# Designing a minibinder against a Saccharophagus degradans exonuclease

A tryptophan stands out at this site on the Saccharophagus degradans exonuclease, flanked by a valine and a loop phenylalanine, with acidic residues on either side. Our 69-residue minibinder lays two helices across this surface. Every structure and effect here is predicted, and none comes from measurement.

Target: MERLVTNYFCPTVLDFEASGFASDSYPIEVGVVTYEGERYCSLIEPQTHWHHWDKSAEQLHGISRVQLHNAGRSVRSVCEQLNDLLAGHQVYSDAWVWDQRWLITLYDAARMQPSYTFSPIESIVTEQQLQKWDKEKQHVFKSVGGARHRASTDAYVIQQTYLNTRSDGVLVSAAPTLVPRVGAGRA

Starting binder: MTIRQLFKQLIYILKYIDGSKYEFEESLEYVKDFLKDNGYMSDDDNLDDLFKEYLSDEDYEFIIEFRER

The two are predicted to dock like this:
């Protein structure tokens, strides 16, 4: 016997733009959308020893090295703002293996620790959601438009993809309860 | 995180970058190091065997074709 239950969860999402994807890459922009819809986005001033730069990645994110120098916030300022915004929360990302390395790089440079947990979004996505994920992400991506993707826009796309791929109910294999749910789930 | 999920992230990265050989090789080394550090792969294991086991045929062909160019 199966019945539908509603999934109300809304994830807080963090995303990075980076100098590239190689092992010596570093974060250049961070973006967040909270479960309540609050957004944060900041360019990150590179450390003097952060040398990696991939031109193909620059074509995708649209951020120049001059822009980082002129408008980037210090690693400490960024980490303080993230810690204030995210204290005690579960935070998720779509490309967590790379984002985790960039988060570590950021916080090591700031000599700080995150105030939150950082987890792969796959840990909360069902198999049914995964099957729809790439198509819906592309759909949401197109709906937000723009030639340049701010990291907070990318975080929003990921959050909306989660919300748009979750079902109104999740099928559960249930033994009958001792007290019937009268009125609930009536079709 | 599963190996299949990790490889999906890798394939996404490689397809999204019109990848230089440097970015490709560094991404593979990073995935290999991640697998070893998390106990999914020993020093005796072969990454290509894991690719064969966990990637779709299409994604495996992508990796092989990219590597051989």
């Amino acid at each position: 016997m199966e019945r539908l239950v509603t999934n109300y969860f809304c994830p807080t999402v963090l995303d990075f733009e980076a100098s590239g994807f190689a092992s010596d890459s570093y974060p250049i922009e961070v973006g967040v959308v909270t479960y309540e819809g609050e957004r944060y986005c900041s360019l990150i001033e590179p450390q003097t020893h952060w040398h990696h730069w991939d031109k193909s990645a620059e074509q995708l994110h649209g951020i120049s090295r001059v822009q980082l120098h002129n408008a980037g916030r210090s690693v400490r300022s960024v980490c303080e703002q993230l810690n204030d915004l995210l204290a005690g929360h579960q935070v998720y990302s779509d490309a967590w293996v790379w984002d985790q390395r960039w988060l570590i790089t950021l916080y090591d440079a700031a000599r700080m620790q995150p105030s939150y947990t950082f987890s792969p979004i796959e840990s909360i996505v069902t198999e049914q959601q995964l099957q729809k994920w790439d198509k819906e992400k592309q759909h949401v991506f197109k709906s937000v438009g723009g030639a340049r993707h701010r990291a907070s826009t990318d975080a929003y796309v990921i959050q909306q993809t989660y919300l748009n791929t979750r079902s109104d109910g999740v099928l559960v294999s249930a033994a009958p309860t001792l007290v019937p749910r009268v009125g609930a789930g009536r079709a | 995180m599963t190996i299949r999920q990790l490889f999906k992230q890798l394939i996404y990265i490689l397809k999204y970058i019109d990848g230089s050989k440097y970015e490709f090789e560094e991404s593979l080394e990073y995935v290999k190091d991640f697998l070893k550090d998390n106990g999914y792969m020993s020093d005796d294991d072969n990454l290509d065997d894991l690719f064969k086991e966990y990637l779709s045929d299409e994604d495996y062909e992508f990796i092989i074709e990219f590597r051989e160019r």

Each mutant is compared with the parent sequence, the best design so far. Changes always refer to the binder.

## The acidic patches and the connecting loop

Predicted status of Gln5→Leu + Asp18→Ala: affinity falls far below that of the parent sequence. Gln5, in helix 1, rests against target Glu122, and the backbone of loop residue Asp18 hydrogen-bonds to target Ser56. Leucine may suit an acidic neighbor poorly, but the mutant has no reliable pose to inspect.

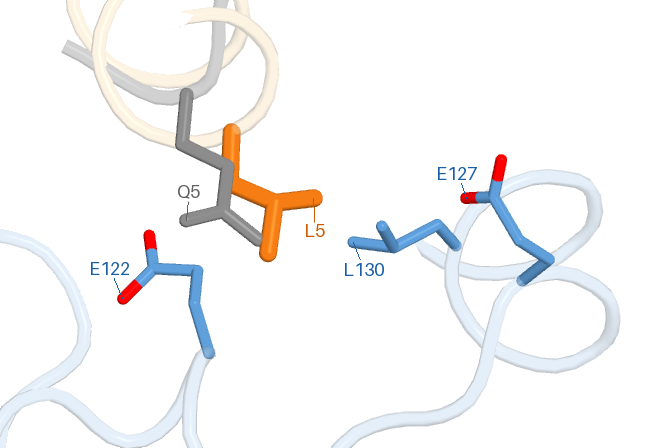
Gln5→Leu near target Glu122, Glu127 and Leu130, with the old side chain gray, the new one orange and target residues blue. In every panel, a dashed line is a polar contact in that particular model; only those that persist from model to model count as bonds in the text.

From what the model says, Lys8→Arg likely enhances binding greatly. Lysine forms a salt bridge with target Asp134. Arginine keeps it, adds bridges to target Asp94 and Glu122, and hydrogen-bonds to the Asp94 backbone. Its broad guanidinium group can serve several carboxylates at once, which probably explains the gain. This mutant becomes the parent sequence.

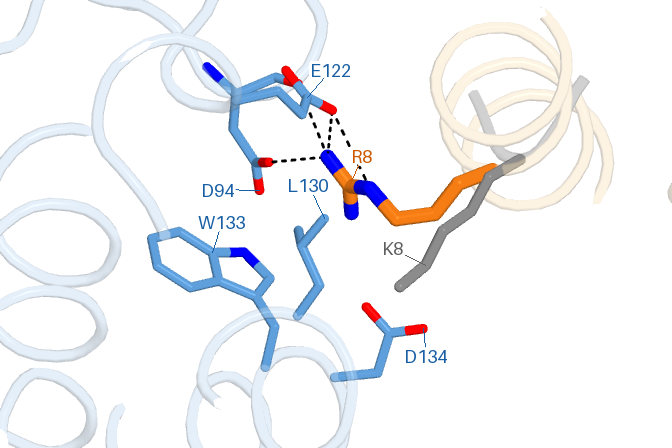
Lys8→Arg among target Asp94, Glu122 and Asp134.

With Ser20→Glu, the binder likely ranks below the parent sequence in affinity. The loop serine only grazes target Asp54. Glutamate brings a negative charge close to it, suggesting repulsion in this pose, and the change is dropped.

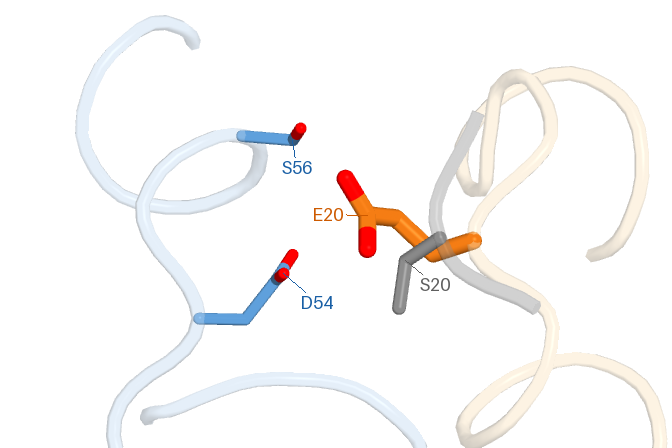
Ser20→Glu beside target Asp54 and Ser56.

In our computational screen, Gln5→Arg + Glu26→Asp is predicted to weaken binding sharply. Arg5 bridges to target Asp94 and Glu122, but binder Arg8 loses those same partners, so the arginines may compete. In helix 2, the shorter Asp26 keeps hydrogen bonds to target Ser23 but leaves target Ala22. The pose also shifts, and neither change is kept.

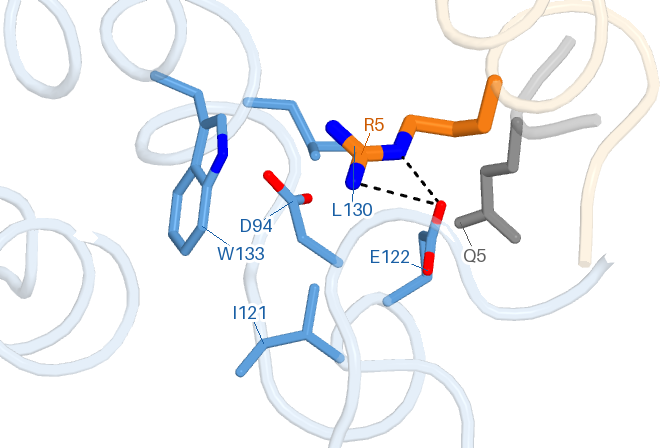
Gln5→Arg near target Asp94, Glu122 and Leu130.

## Helix 2 and the aromatic surface

Predicted status of Asp33→Glu: affinity stays about level with the parent sequence. Neither side chain makes lasting contact with the target, so the extra methylene appears to matter little. Asp33 remains.

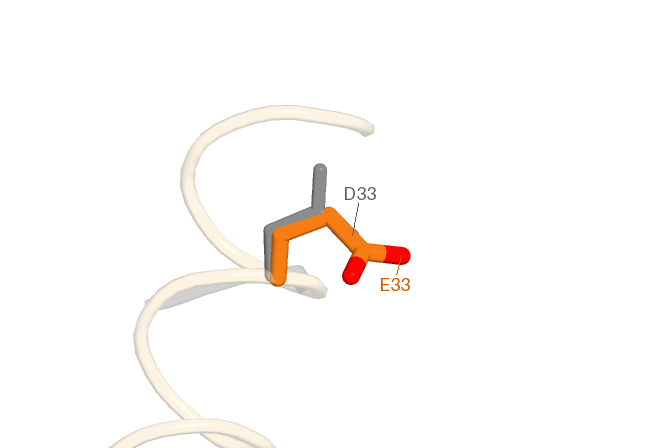
Asp33→Glu, with no target residue close enough to draw.

From what the model says, Tyr16→Lys + Tyr30→Phe + Asp33→Glu likely enhances binding. Lys16, in helix 1, touches target Phe21 and Leu60 as tyrosine does. Phe30 gives up a hydrogen bond to the target Val97 backbone but still lies against target Val97, Trp98 and Arg101. Glu33 stays clear of the target and is neutral alone, pointing to the other changes, although the contacts do not explain the gain. All three carry forward.

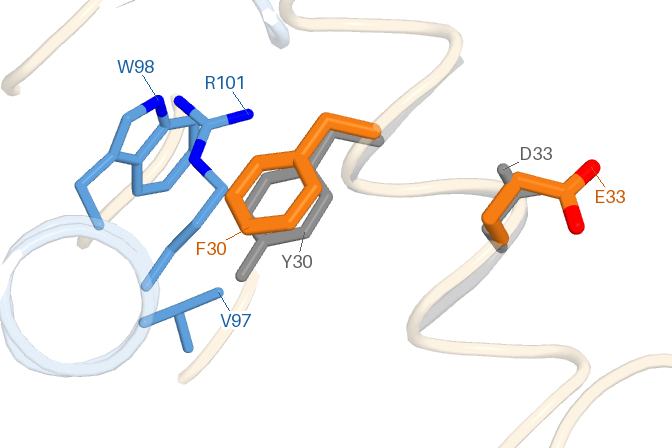
Tyr30→Phe and Asp33→Glu, with target Val97, Trp98 and Arg101.

With Tyr22→Asp + Glu23→Leu, the binder likely ranks above the parent sequence in affinity. Glu23 hydrogen-bonds to target His52 and the backbone of target Phe21 and Ala22, but sits near the like charge of target Asp54. Leucine instead nestles against target Phe21, Asp54, Ser56 and Ala57. Position 22 trades contacts with target Ala22 and Asp24 for a hydrogen bond to target Ser56, though its new charge also approaches Asp54.

Elsewhere, binder Tyr12 and Ile17 gain contacts with target Lys137 and Leu60, respectively, while binder Arg8 lets go of target Asp134. Better nonpolar packing may outweigh the losses, but neither change is tested alone. Both enter the parent sequence.

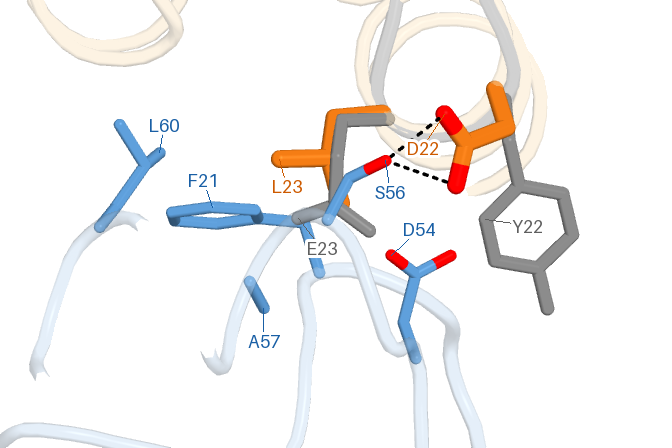
Glu23→Leu and Tyr22→Asp near target Phe21, Asp54, Ser56 and Ala57, with the old binder laid onto the new pose.

In our computational screen, Ile13→Met + Asp18→Lys + Phe30→Trp is predicted to weaken binding substantially. Met13 retains isoleucine's contacts with target Phe21 and Trp98, and neither residue at 18 engages the target steadily. Trp30 reaches further, to target Phe21, Ala22 and Trp102, while binder Glu33 loses a hydrogen bond it now makes to target Ser23. The larger ring may crowd the site, or flexible methionine may fit less snugly. We discard the mutant.

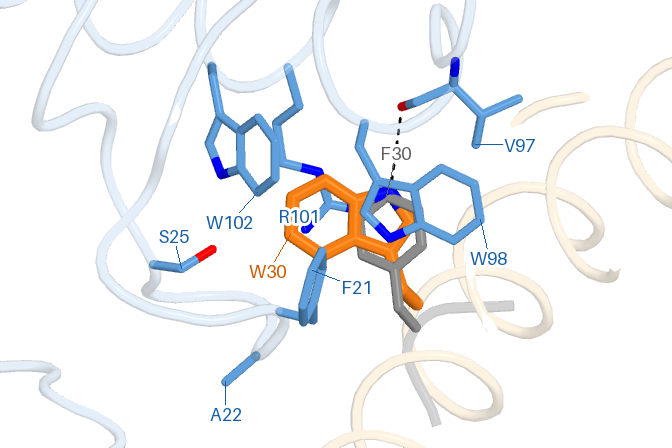
Phe30→Trp among target Phe21, Val97, Trp98, Arg101 and Trp102.

## The rim of the interface

Predicted status of Arg4→Lys + Ser20→Glu: affinity is essentially retained. Position 4 has no stable target partner either way. Serine and glutamate at 20 both hydrogen-bond to target Ser56, and glutamate no longer comes close to target Asp54, so its earlier cost seems to depend on context. Binder Arg8 loses its bridge to target Asp94 without evident penalty. The parent sequence stands.

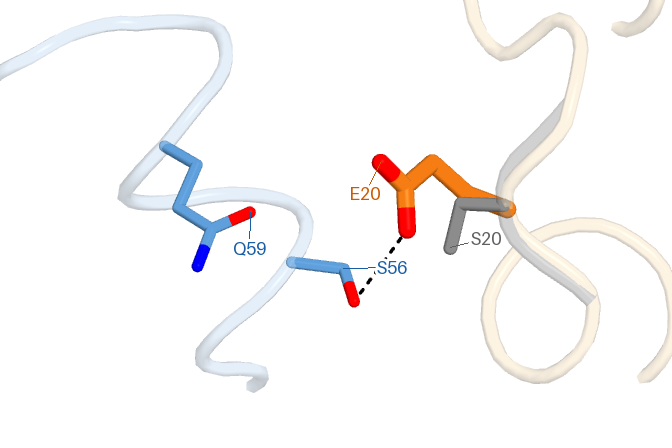
Ser20→Glu beside target Ser56 and Gln59.

From what the model says, Glu33→Asn + Phe34→Leu likely diminishes binding. Asn33 only brushes target Ser23, where glutamate makes a hydrogen bond. Leu34 still meets target Val97, but offers less surface than a ring. Either could account for the loss, and neither is kept.

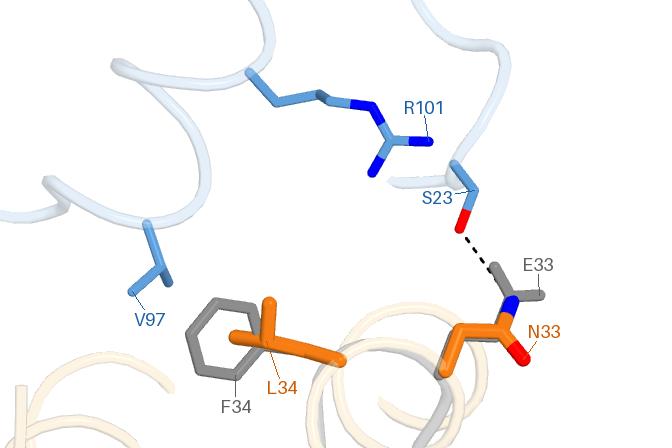
Glu33→Asn and Phe34→Leu near target Ser23, Val97 and Arg101.

## The center of helix 1

With Gln9→Val, the binder likely ranks far below the parent sequence in affinity. Glutamine hydrogen-bonds to target Glu122 and the backbone of target Trp96 and Val97. Valine touches target Ala95 and Trp98, but its side chain cannot hydrogen-bond. Binder Leu10 and Tyr12 lose contacts too. This single change suggests that the amide anchors the helix, and Gln9 stays.

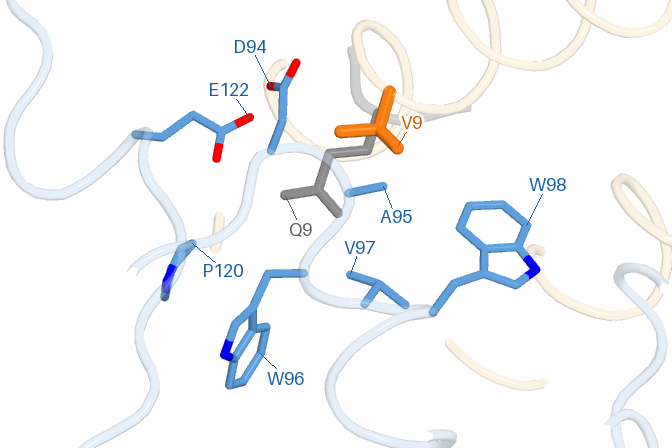
Gln9→Val among target Ala95, Trp96, Val97, Trp98 and Glu122.

## Around target Phe21 and Asp54

In our computational screen, Ile17→Phe + Asp22→Arg + Glu26→Ile is predicted to weaken binding severely. In the parent sequence, Ile17 fits against target Phe21 and Leu60, and Asp22 bonds to target Ser56. Glu26 now hydrogen-bonds to target His52 and the backbone of target Phe21 and Ala22, which an isoleucine side chain cannot do. No dependable pose emerges, so the cause is uncertain, and the mutant is set aside.

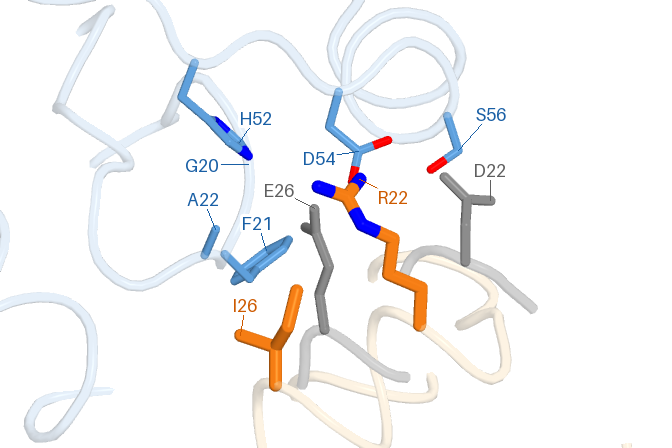
Glu26→Ile and Asp22→Arg near target Phe21, Ala22, His52, Asp54 and Ser56.

Predicted status of Asp22→His + Glu26→Ala + Phe30→Tyr: affinity is diminished versus the parent sequence. His22 hydrogen-bonds to target Asp54 instead of Ser56, and Tyr30 adds bonds to target Arg101 and the Val97 backbone. Ala26, however, keeps only a contact with target Ala22. Losing glutamate's network may outweigh the new bonds. None of the changes is retained.

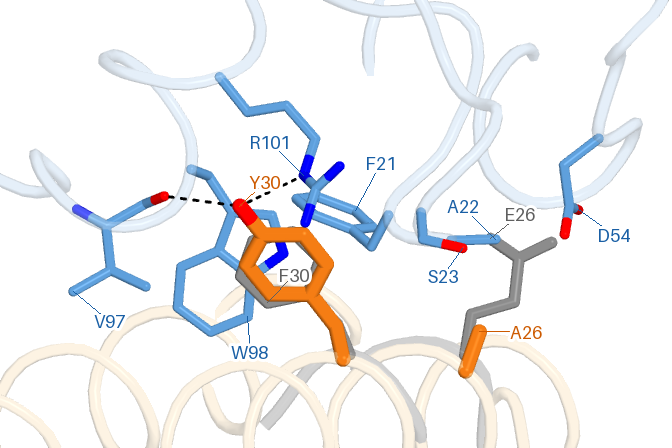
Phe30→Tyr and Glu26→Ala near target Phe21, Ala22, Val97, Trp98 and Arg101.

From what the model says, Ile17→Val + Ser27→Ala + Glu33→Asp likely has little effect on binding. Val17 still reaches target Phe21 and Leu60, and Asp33 still bonds to target Ser23. Ala27, like serine, merely skims target Phe21 and Trp98. These conservative changes preserve the contacts, and we keep the parent sequence.

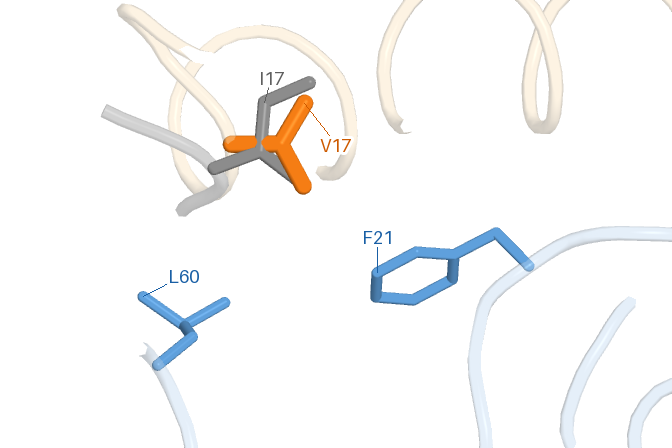
Ile17→Val against target Phe21 and Leu60.

With Asp22→Lys + Val31→Ala, the binder likely ranks far below the parent sequence in affinity. Lysine might be expected to pair with target Asp54, yet it hardly reaches it and forfeits the bond to target Ser56. Alanine nearly loses valine's contact with target Trp98, possibly leaving a gap, although binder Leu6 now touches that ring. Both changes are dropped.

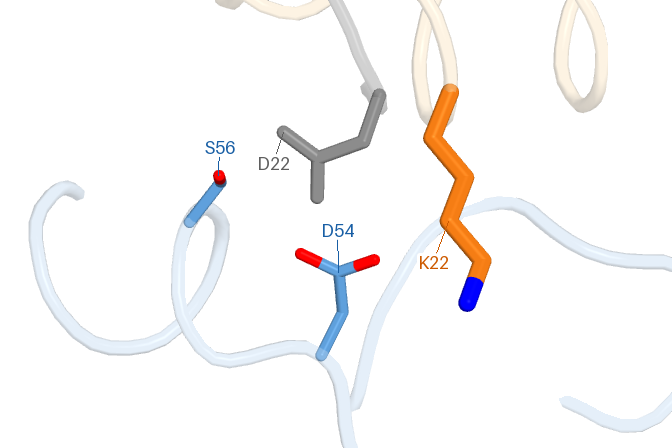
Asp22→Lys near target Asp54 and Ser56.

## What the target wants

The best design carries Lys8→Arg + Tyr16→Lys + Tyr22→Asp + Glu23→Leu + Tyr30→Phe + Asp33→Glu. Its modelled interface is confident, and it is predicted to bind far better than the starting binder.

Final binder: MTIRQLFRQLIYILKKIDGSKDLFEESLEFVKEFLKDNGYMSDDDNLDDLFKEYLSDEDYEFIIEFRER

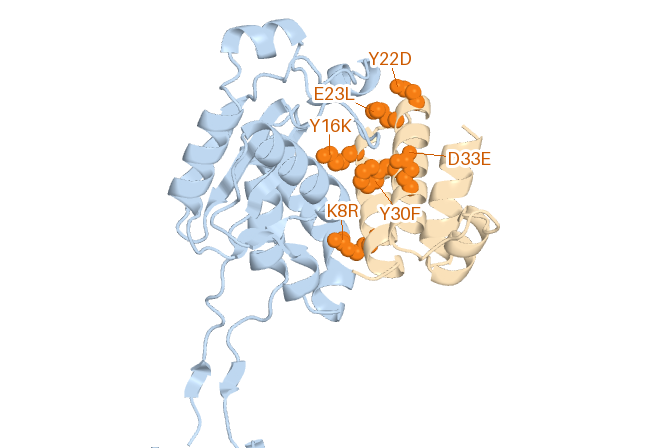
The final complex, with the target pale blue, the binder pale orange and side chains that differ from the start as orange spheres.

The predictions most clearly favor two binder residues: Arg8, facing target Asp94 and Glu122, and Gln9, whose amide meets the target backbone at Trp96 and Val97.

Less directly, they favor nonpolar cover for target Phe21, Val97 and Trp98, supplied by binder Ile13, Ile17 or Val17, Leu23, Phe30, Val31 and Phe34. They also favor hydrogen-bond acceptors: binder Asp22 toward target Ser56, Glu26 toward target His52 and the nearby backbone, and either acid at 33 toward target Ser23.

They disfavor valine at binder position 9, and glutamate at 20 when it approaches target Asp54. Evidence from combined changes also cautions against a second arginine at 5, a positive charge at 22, tryptophan at 30 and smaller side chains at 26, 31 or 34.